Side-chain replacements in a nanobody against a DUF192 protein

The target is a DUF192 domain-containing protein from the Comamonadaceae, possibly represented here by a single domain. Its site consists mostly of loops, bordered by a helix and a strand, and mixes aromatic and sulfur-containing side chains with charged ones. All structures and binding effects described here come from computation rather than measurement.

Target sequence: MNLPRLILTLAESRIEALVARSEEDREQGLMECRSLGPDEGMLFVQDEAKEACFWMKDTPLDLSVAFIDEQGRILNVEDMEADSLESKCAAGPARYVLEMRLGWFGEHGIRAGDTIEGLPPLEGVTPPASPAAAA

Starting nanobody sequence: QVQLVESGGGLVRPGGSLRLSCAASGSTLIEYVLGWYRQAPGKQRELVARIDVVGNAKYADSVKGRFTISRDNAKNAVYLQMNSLKPEDTAVYYCNAEEPYPGGEQYWGQGTQVTVSS

Folding the sequences together gives this model.
């Protein structure tokens, strides 16, 4: 795979994720991938935050998937069976999807509500100042 | 290139029933996650029901037990049976088709009005 890599920090755990930004890379995902290292994953970056659903078509690994909002907070974690056509969906508007080997999140004590560091929205971007109310 | 057209909306009294239909053209729906969303005036669009490729359905809590989503791949269509309608179900209902991967394309219909009023 010729995808860029990114280091993410979840609580006290560090991972190396392949980054899928283009539609072609997001559609391909981990299809036909037969192995991941123990702390390797794939980070999908969506163009906007939205409820997203996806399946495991042609993906021969059992995976755990975290849906992540624009603030880097995990919305929900789902376990997905290799090659399954059943869809799993974000519990709310997700900007990122992180795939790790099955059980990785639970083994590292990471659950919905936890925050991931190293994502672009977490790199100190200050929200635009609210306009002062005229009054 | 999927084009979606909803039908079956209208005016109905509380407790009544309606069946919404959504027909697709330009491509088959067989590999899409299909859904119905609604938007009332002044509110954000919300999920009502969603059905995946293998037929697993999910519903908003406010409609569970009253609404049923179904798909007919042979007719290239998705349906929403709405029973026990309440005034709070009044909204424009939109059909949606989504490719089942992160950031996959979504296609929307133009919407059909459902009004539940005495």
């Amino acid at each position: 795979m010729n995808l860029p890599r990114l280091i993410l920090t979840l609580a006290e755990s560090r991972i190396e994720a392949l980054v899928a930004r283009s539609e072609e890379d997001r559609e391909q995902g981990l299809m036909e991938c037969r192995s991941l290292g123990p702390d390797e994953g794939m980070l999908f970056v969506q163009d906007e935050a939205k409820e997203a659903c996806f399946w495991m078509k042609d993906t021969p690994l059992d995976l755990s998937v975290a849906f992540i909002d624009e603030q880097g907070r995990i919305l929900n974690v789902e376990d997905m069976e290799a090659d399954s056509l059943e869809s799993k969906c974000a519990a709310g508007p997700a900007r990122y999807v992180l795939e790790m080997r099955l059980g990785w999140f639970g083994e590292h004590g990471i659950r919905a509500g936890d925050t991931i560091e190293g994502l672009p929205p977490l790199e100190g971007v200050t929200p635009p100042a609210s306009p002062a109310a005229a009054a | 290139q999927v084009q979606l057209v909803e039908s079956g909306g209208g005016l109905v009294r509380p407790g009544g029933s309606l069946r919404l239909s959504c027909a697709a053209s330009g491509s088959t729906l067989i590999e899409y996650v299909l859904g119905w969303y609604r938007q009332a005036p002044g509110k954000q669009r919300e999920l009502v029901a969603r059905i995946d490729v293998v037929g697993n359905a999910k519903y908003a809590d406010s409609v569970k037990g009253r609404f049923t989503i179904s798909r007919d791949n042979a007719k290239n269509a998705v349906y929403l049976q709405m029973n026990s309608l309440k005034p709070e179900d009044t909204a424009v209902y939109y059909c949606n088709a989504e490719e089942p991967y992160p950031g996959g394309e979504q296609y929307w219909g133009q919407g059909t009005q459902v009004t539940v009023s005495s």

Numbering is sequential along each chain and follows no antibody scheme. The binder meets the site with its three variable loops, CDR1, CDR2 and CDR3. Each step alters the running best, initially the starting design.

The first step is Q106Y, in CDR3, where glutamine only grazes the target's Lys50 and Glu51. Q106Y, compared with the starting design, is predicted to enhance affinity for the target. The tyrosine lies against Lys50 and hydrogen-bonds to the target's Glu48, although binder Gly103 and Gly104 lose backbone hydrogen bonds. An aromatic ring probably suits the long hydrocarbon stem of lysine. Tyr106 is carried forward.

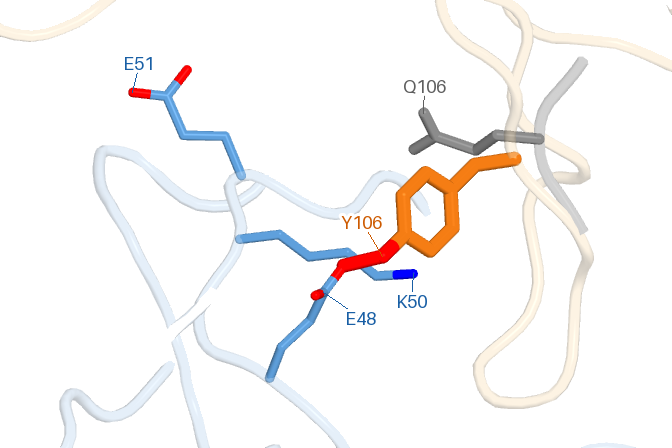
Q106Y beside target Glu48, Lys50 and Glu51, with the old side chain gray, the new one orange and target residues blue. Throughout, dashed lines are the polar contacts of just the one model drawn; some don't hold up in repeat predictions, and the text doesn't count them.

Next comes R50N/E98S/E99S. In CDR2, Arg50 rests on the target's Cys53 and Cys89; in CDR3, Glu98 hydrogen-bonds to the Cys53 backbone and Glu99 brushes that residue. Predicted engagement of the target by this variant wanes. No reliable binding arrangement emerges. The shorter side chains may fail to reach the cysteines, but their effects cannot be separated.

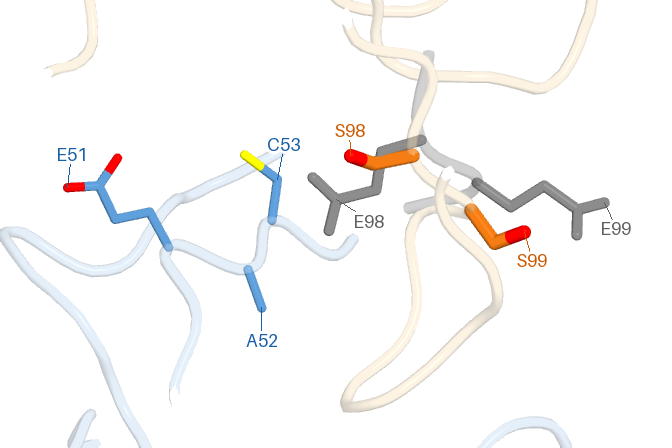
E98S and E99S with target Glu51, Ala52 and Cys53.

P102V/G103I/E105D alters CDR3. Pro102 nestles against the target's Arg26, Phe44 and Phe54, with a backbone hydrogen bond to Arg26. Gly103 skims the target helix, and Glu105 lies near the like-charged target Glu23. With these replacements, the modelled hold of the binder loosens greatly. The complex cannot be placed with confidence, perhaps because two branched residues disturb a turn shaped by proline and glycine.

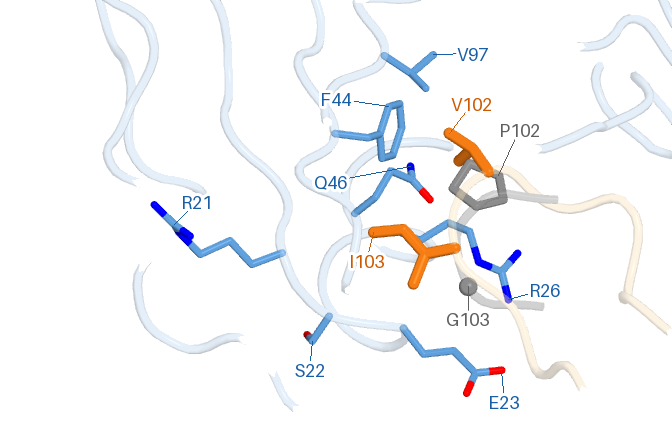
P102V and G103I with target Glu23, Arg26, Phe44 and Gln46.

In E31F/P100A/E105D, Glu105 is again shortened. Glu31 of CDR1 touches the target's Trp55 and forms a salt bridge with Lys57, while Pro100 of CDR3 lies on Phe54 and Trp55, bonding backbone to backbone with the latter. The combination is predicted to reduce affinity sharply, and its placement is uncertain. Losing either the salt bridge or the proline ring could be responsible, and E105D cannot be excluded.

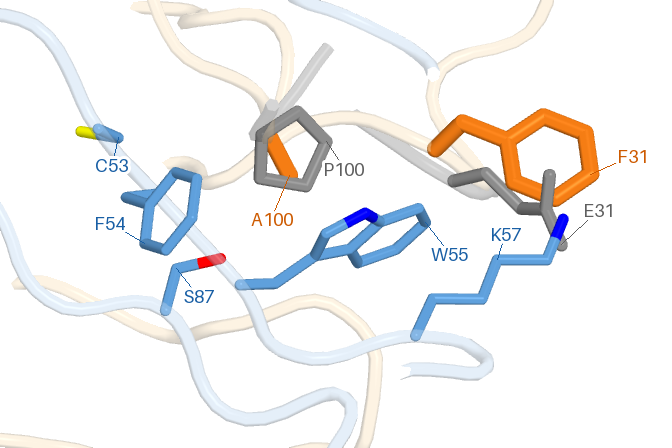
P100A and E31F with target Phe54, Trp55 and Lys57.

E98Q exchanges an acid for its amide at a position that hydrogen-bonds to the backbone of target Cys53. Computed engagement of the target intensifies markedly. Gln98 bonds to the backbones of both Glu51 and Cys53 and fits against Ala52 and Cys53. An amide can donate as well as accept hydrogen bonds, and it likely benefits from carrying no charge near Glu51. Binder framework residues Arg45 and Trp108 also meet Ala134 in the target's tail. Gln98 is retained.

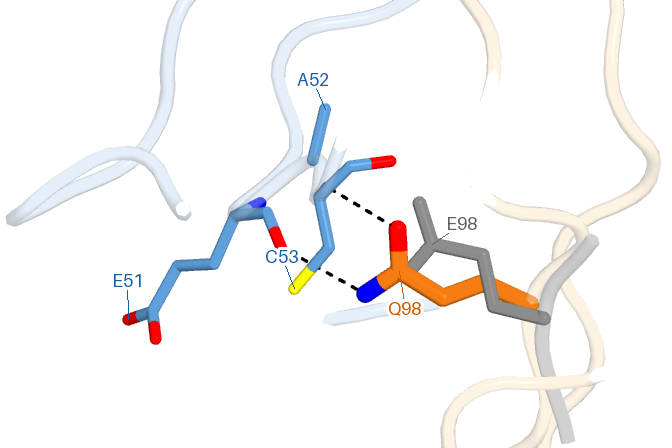
E98Q with target Glu51, Ala52 and Cys53.

Y101I replaces a CDR3 tyrosine that leans on the target's Glu27. The predicted hold of the binder is essentially unchanged. Isoleucine makes only glancing contact with target residues Cys53 to Trp55, and the Ala134 contacts vanish. Neither the ring nor the tail therefore seems important. The running best stays as it is.

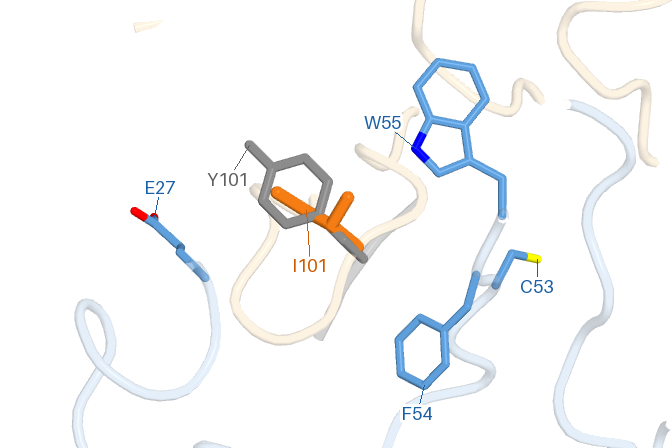
Y101I with target Glu27, Cys53, Phe54 and Trp55.

G103S adds a small side chain where glycine lightly touches the target's Glu23, Arg26 and Glu27. Compared with the running best, it is predicted to reduce affinity. Serine merely grazes Arg26, the binder shifts, and its Pro100 loses the backbone bond to target Trp55. That loss plausibly outweighs the contacts gained elsewhere in CDR3.

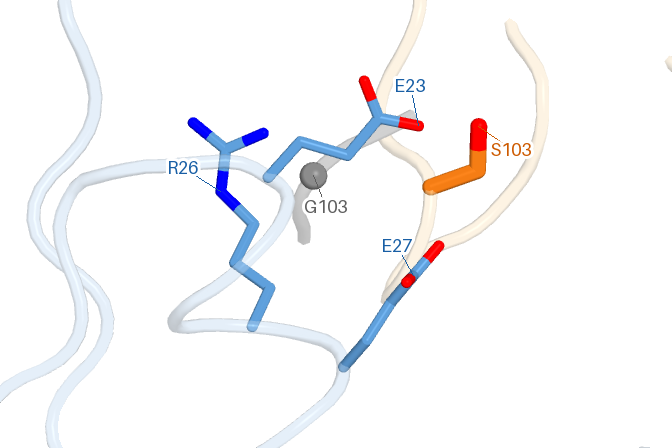
G103S with target Glu23, Arg26 and Glu27.

P100R changes the proline that sits on the target's Phe54 and Trp55. Modelled engagement wanes steeply, and no dependable complex is obtained. A long, charged side chain is probably a poor substitute for a compact ring that both covers aromatic surface and restrains the backbone.

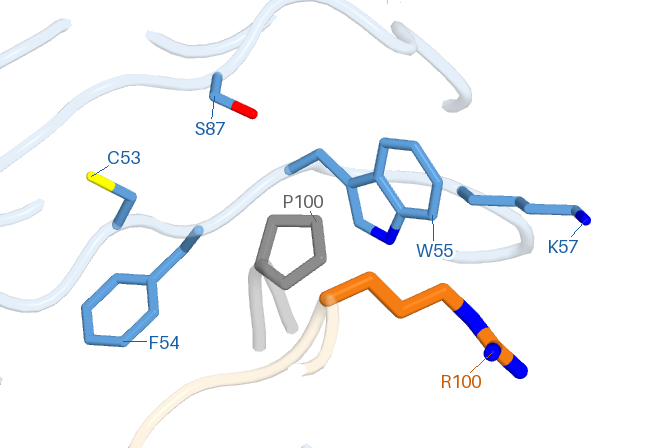
P100R with target Phe54, Trp55 and Lys57.

The neighbouring replacement, E99Y, removes a glutamate that scarcely reaches target Cys53. The computed hold on the target stays about the same. Tyrosine settles against Trp55, while contacts with the target's Glu27 and Ala134 disappear. An added aromatic contact thus need not bring a net gain, and Glu99 is kept.

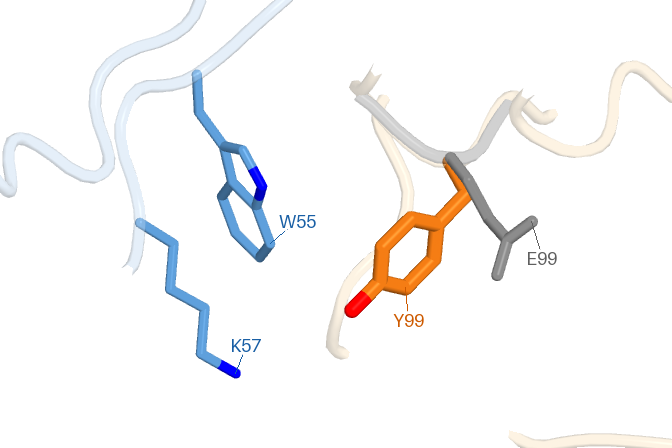
E99Y with target Trp55 and Lys57.

Q98G/G103M/Y106L spans CDR3. Gln98 bonds to the backbones of target Glu51 and Cys53, Gly103 skims the helix, and Tyr106 lies on Lys50 while now bonding to the Glu51 backbone. The set is predicted to reduce affinity greatly. Methionine spreads over the target's Ala20 to Ser22, Arg26 and Phe44, and leucine still touches Lys50, but glycine makes no lasting contact. The added surface apparently cannot repay the lost hydrogen bonds at 98 and 106, though no single replacement can be blamed.

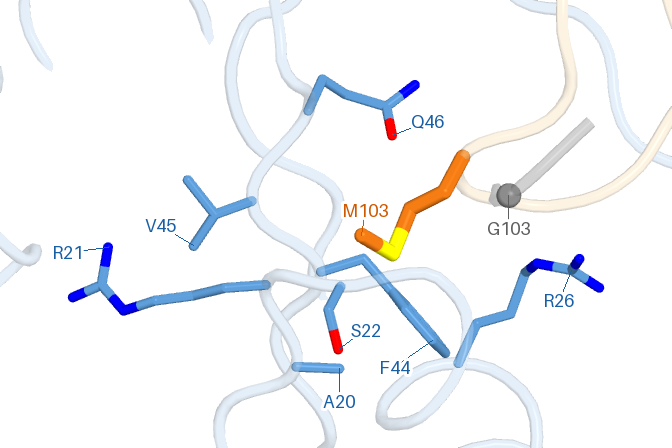
G103M with target Arg21, Ser22, Arg26 and Phe44.

G103R places a long, basic side chain at the glycine beside the target's Glu23, Arg26 and Glu27. Predicted engagement wanes. Arg103 bonds to Arg26 through its backbone but forms no salt bridge with either glutamate. As with serine, the bond between binder Pro100 and target Trp55 is lost, suggesting a similar disturbance of the loop.

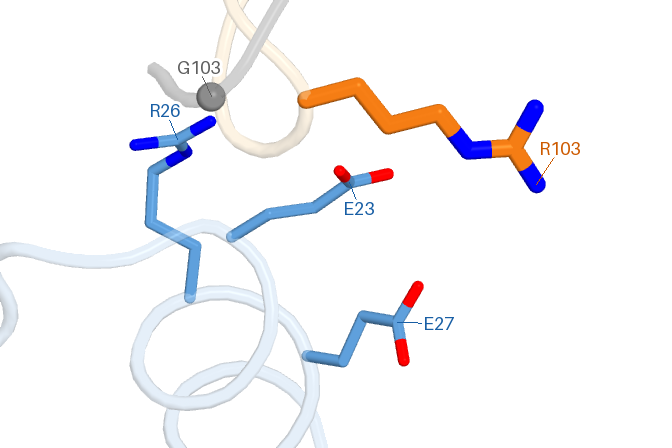
G103R with target Glu23, Arg26 and Glu27.

Y106Q restores the original glutamine in place of the tyrosine that contacts target Lys50 and the Glu51 backbone. With Y106Q, the modelled hold loosens. Glutamine only brushes Lys50, which agrees with the first step and supports a preference for the larger ring.

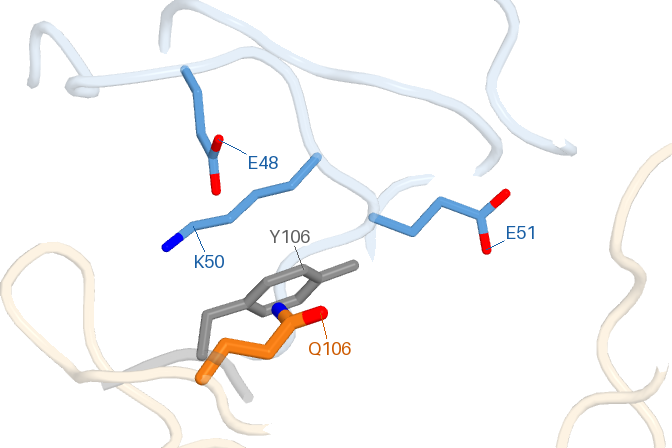
Y106Q with target Glu48, Lys50 and Glu51.

D52E/P100I/Y101N involves Asp52 of CDR2, which hydrogen-bonds to the backbone of target Ser87, together with Pro100 on Phe54 and Trp55 and Tyr101 on Glu27. It is predicted to reduce affinity severely, leaving the binder without a well-defined position. Given the arginine result, losing Pro100 is a likely contributor, but the other replacements may also matter.

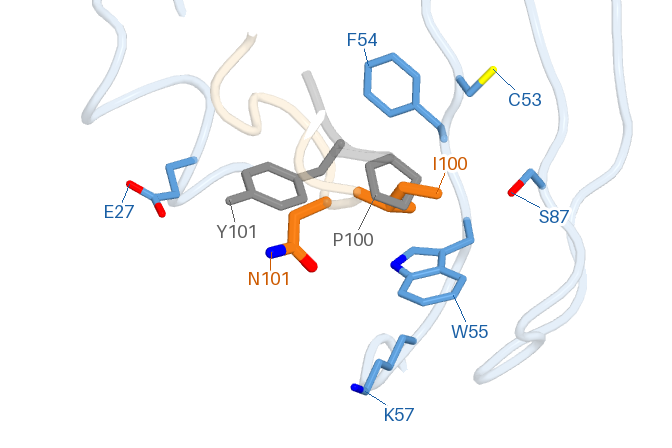
P100I and Y101N with target Glu27, Phe54 and Trp55.

R50S shortens the CDR2 arginine, which covers the target's Cys53 and Cys89 and now forms a salt bridge with Glu51. Computed engagement wanes. Serine makes no persistent contact, although framework Tyr37 of the binder comes against Glu51. Arginine presumably supplies both reach and complementary charge, which the earlier asparagine also lacks.

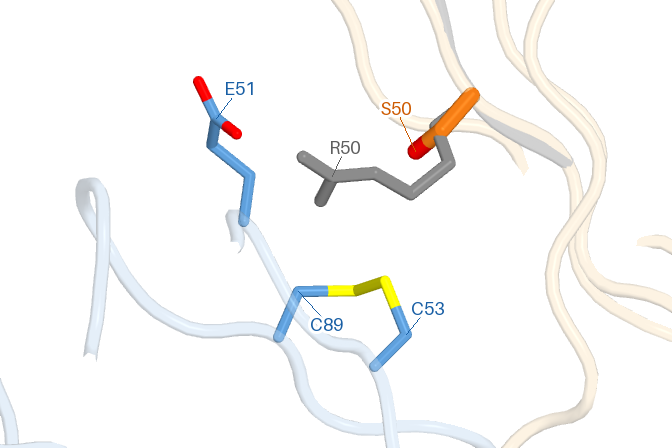
R50S with target Glu51, Cys53 and Cys89.

V54I/Y101I/G103D changes Val54 of CDR2, which rests on the target's Leu85 and Glu86, along with Tyr101 on Glu27 and Gly103 beside the helix. With these replacements, the predicted hold tightens. Ile54 keeps the same partners, Ile101 meets Glu23, and Asp103 touches Ser22 and hydrogen-bonds to the Glu23 backbone. Binder Pro100 and Pro102 gain contacts, and Glu105 no longer crowds Glu23. Aspartate often suits the exposed backbone at the start of a helix, which may help here, but no variant isolates its contribution. All three are carried forward.

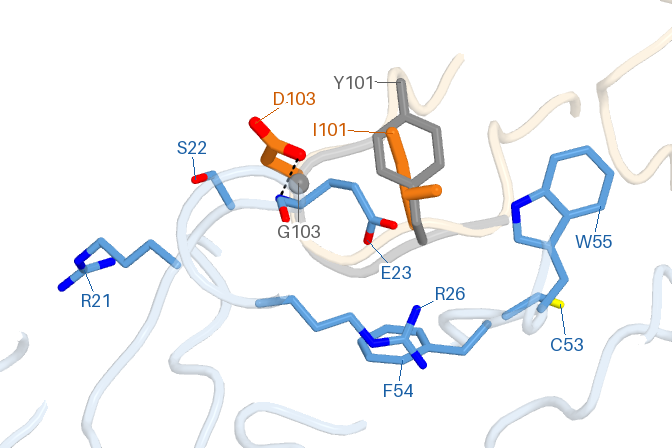
Y101I and G103D with target Ser22, Glu23 and Arg26.

D52I puts a hydrocarbon in place of the aspartate bonded to the backbone of target Ser87. Compared with the running best, it is predicted to reduce affinity greatly. Isoleucine contacts Glu86 and Ser87 but cannot make that hydrogen bond, and binder Pro102 loses its backbone bond to target Gln46. Nonpolar contact seems a poor exchange for this polar anchor.

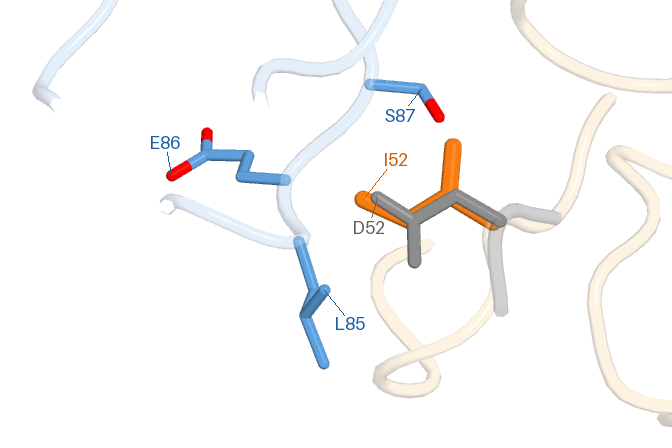
D52I with target Leu85, Glu86 and Ser87.

I54H introduces a polar ring where isoleucine lies against the target's Leu85 and Glu86. Modelled engagement wanes. Histidine touches only Leu85, and the bond from binder Asp52 to target Ser87 is lost. A branched aliphatic side chain probably fits this loop better and helps keep Asp52 in place.

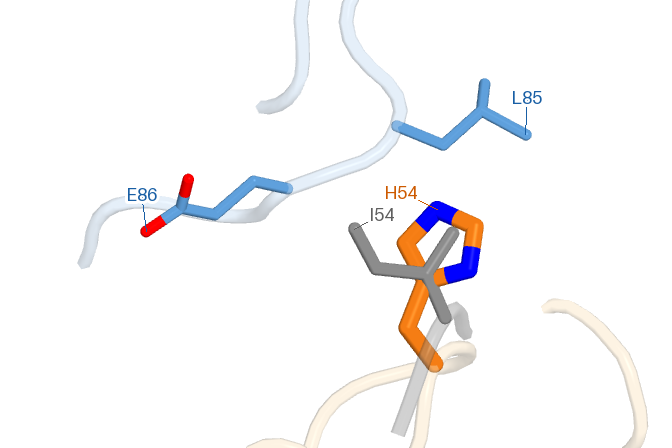
I54H with target Leu85 and Glu86.

The best design overall carries V54I/E98Q/Y101I/G103D/Q106Y. It is predicted to bind far better than the starting nanobody, and its interface is modelled with confidence.

Final nanobody sequence: QVQLVESGGGLVRPGGSLRLSCAASGSTLIEYVLGWYRQAPGKQRELVARIDVIGNAKYADSVKGRFTISRDNAKNAVYLQMNSLKPEDTAVYYCNAQEPIPDGEYYWGQGTQVTVSS

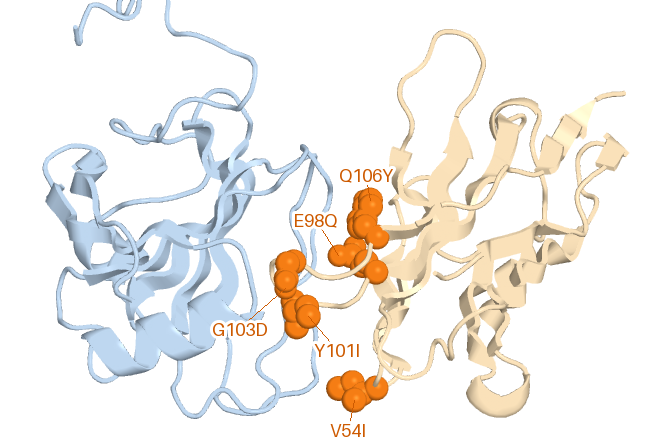
The final complex, with the target pale blue, the binder pale orange and side chains that differ from the start as orange spheres.

The predictions favor a binder that grips the target's backbone from Glu51 to Trp55, using a neutral amide at position 98 and proline at 100. Around this centre they favor tyrosine at 106 against target Lys50, arginine at 50 for Glu51 and the two cysteines, aspartate at 52 for the Ser87 backbone, and a branched aliphatic residue at 54 against Leu85. Binder Glu31, paired with target Lys57, and Pro102, against Phe44 and Phe54, appear worth keeping, although each is tested only in combination. The same caution applies to aspartate at 103. Positions 99 and 101 tolerate some change, and contact with the target's tail seems dispensable.

The predictions disfavor an acid at 98, loss of Pro100, a short side chain at 50, isoleucine at 52, histidine at 54, and serine or arginine at 103. Above all, they discourage trading hydrogen bonds to the target's backbone for extra nonpolar contact.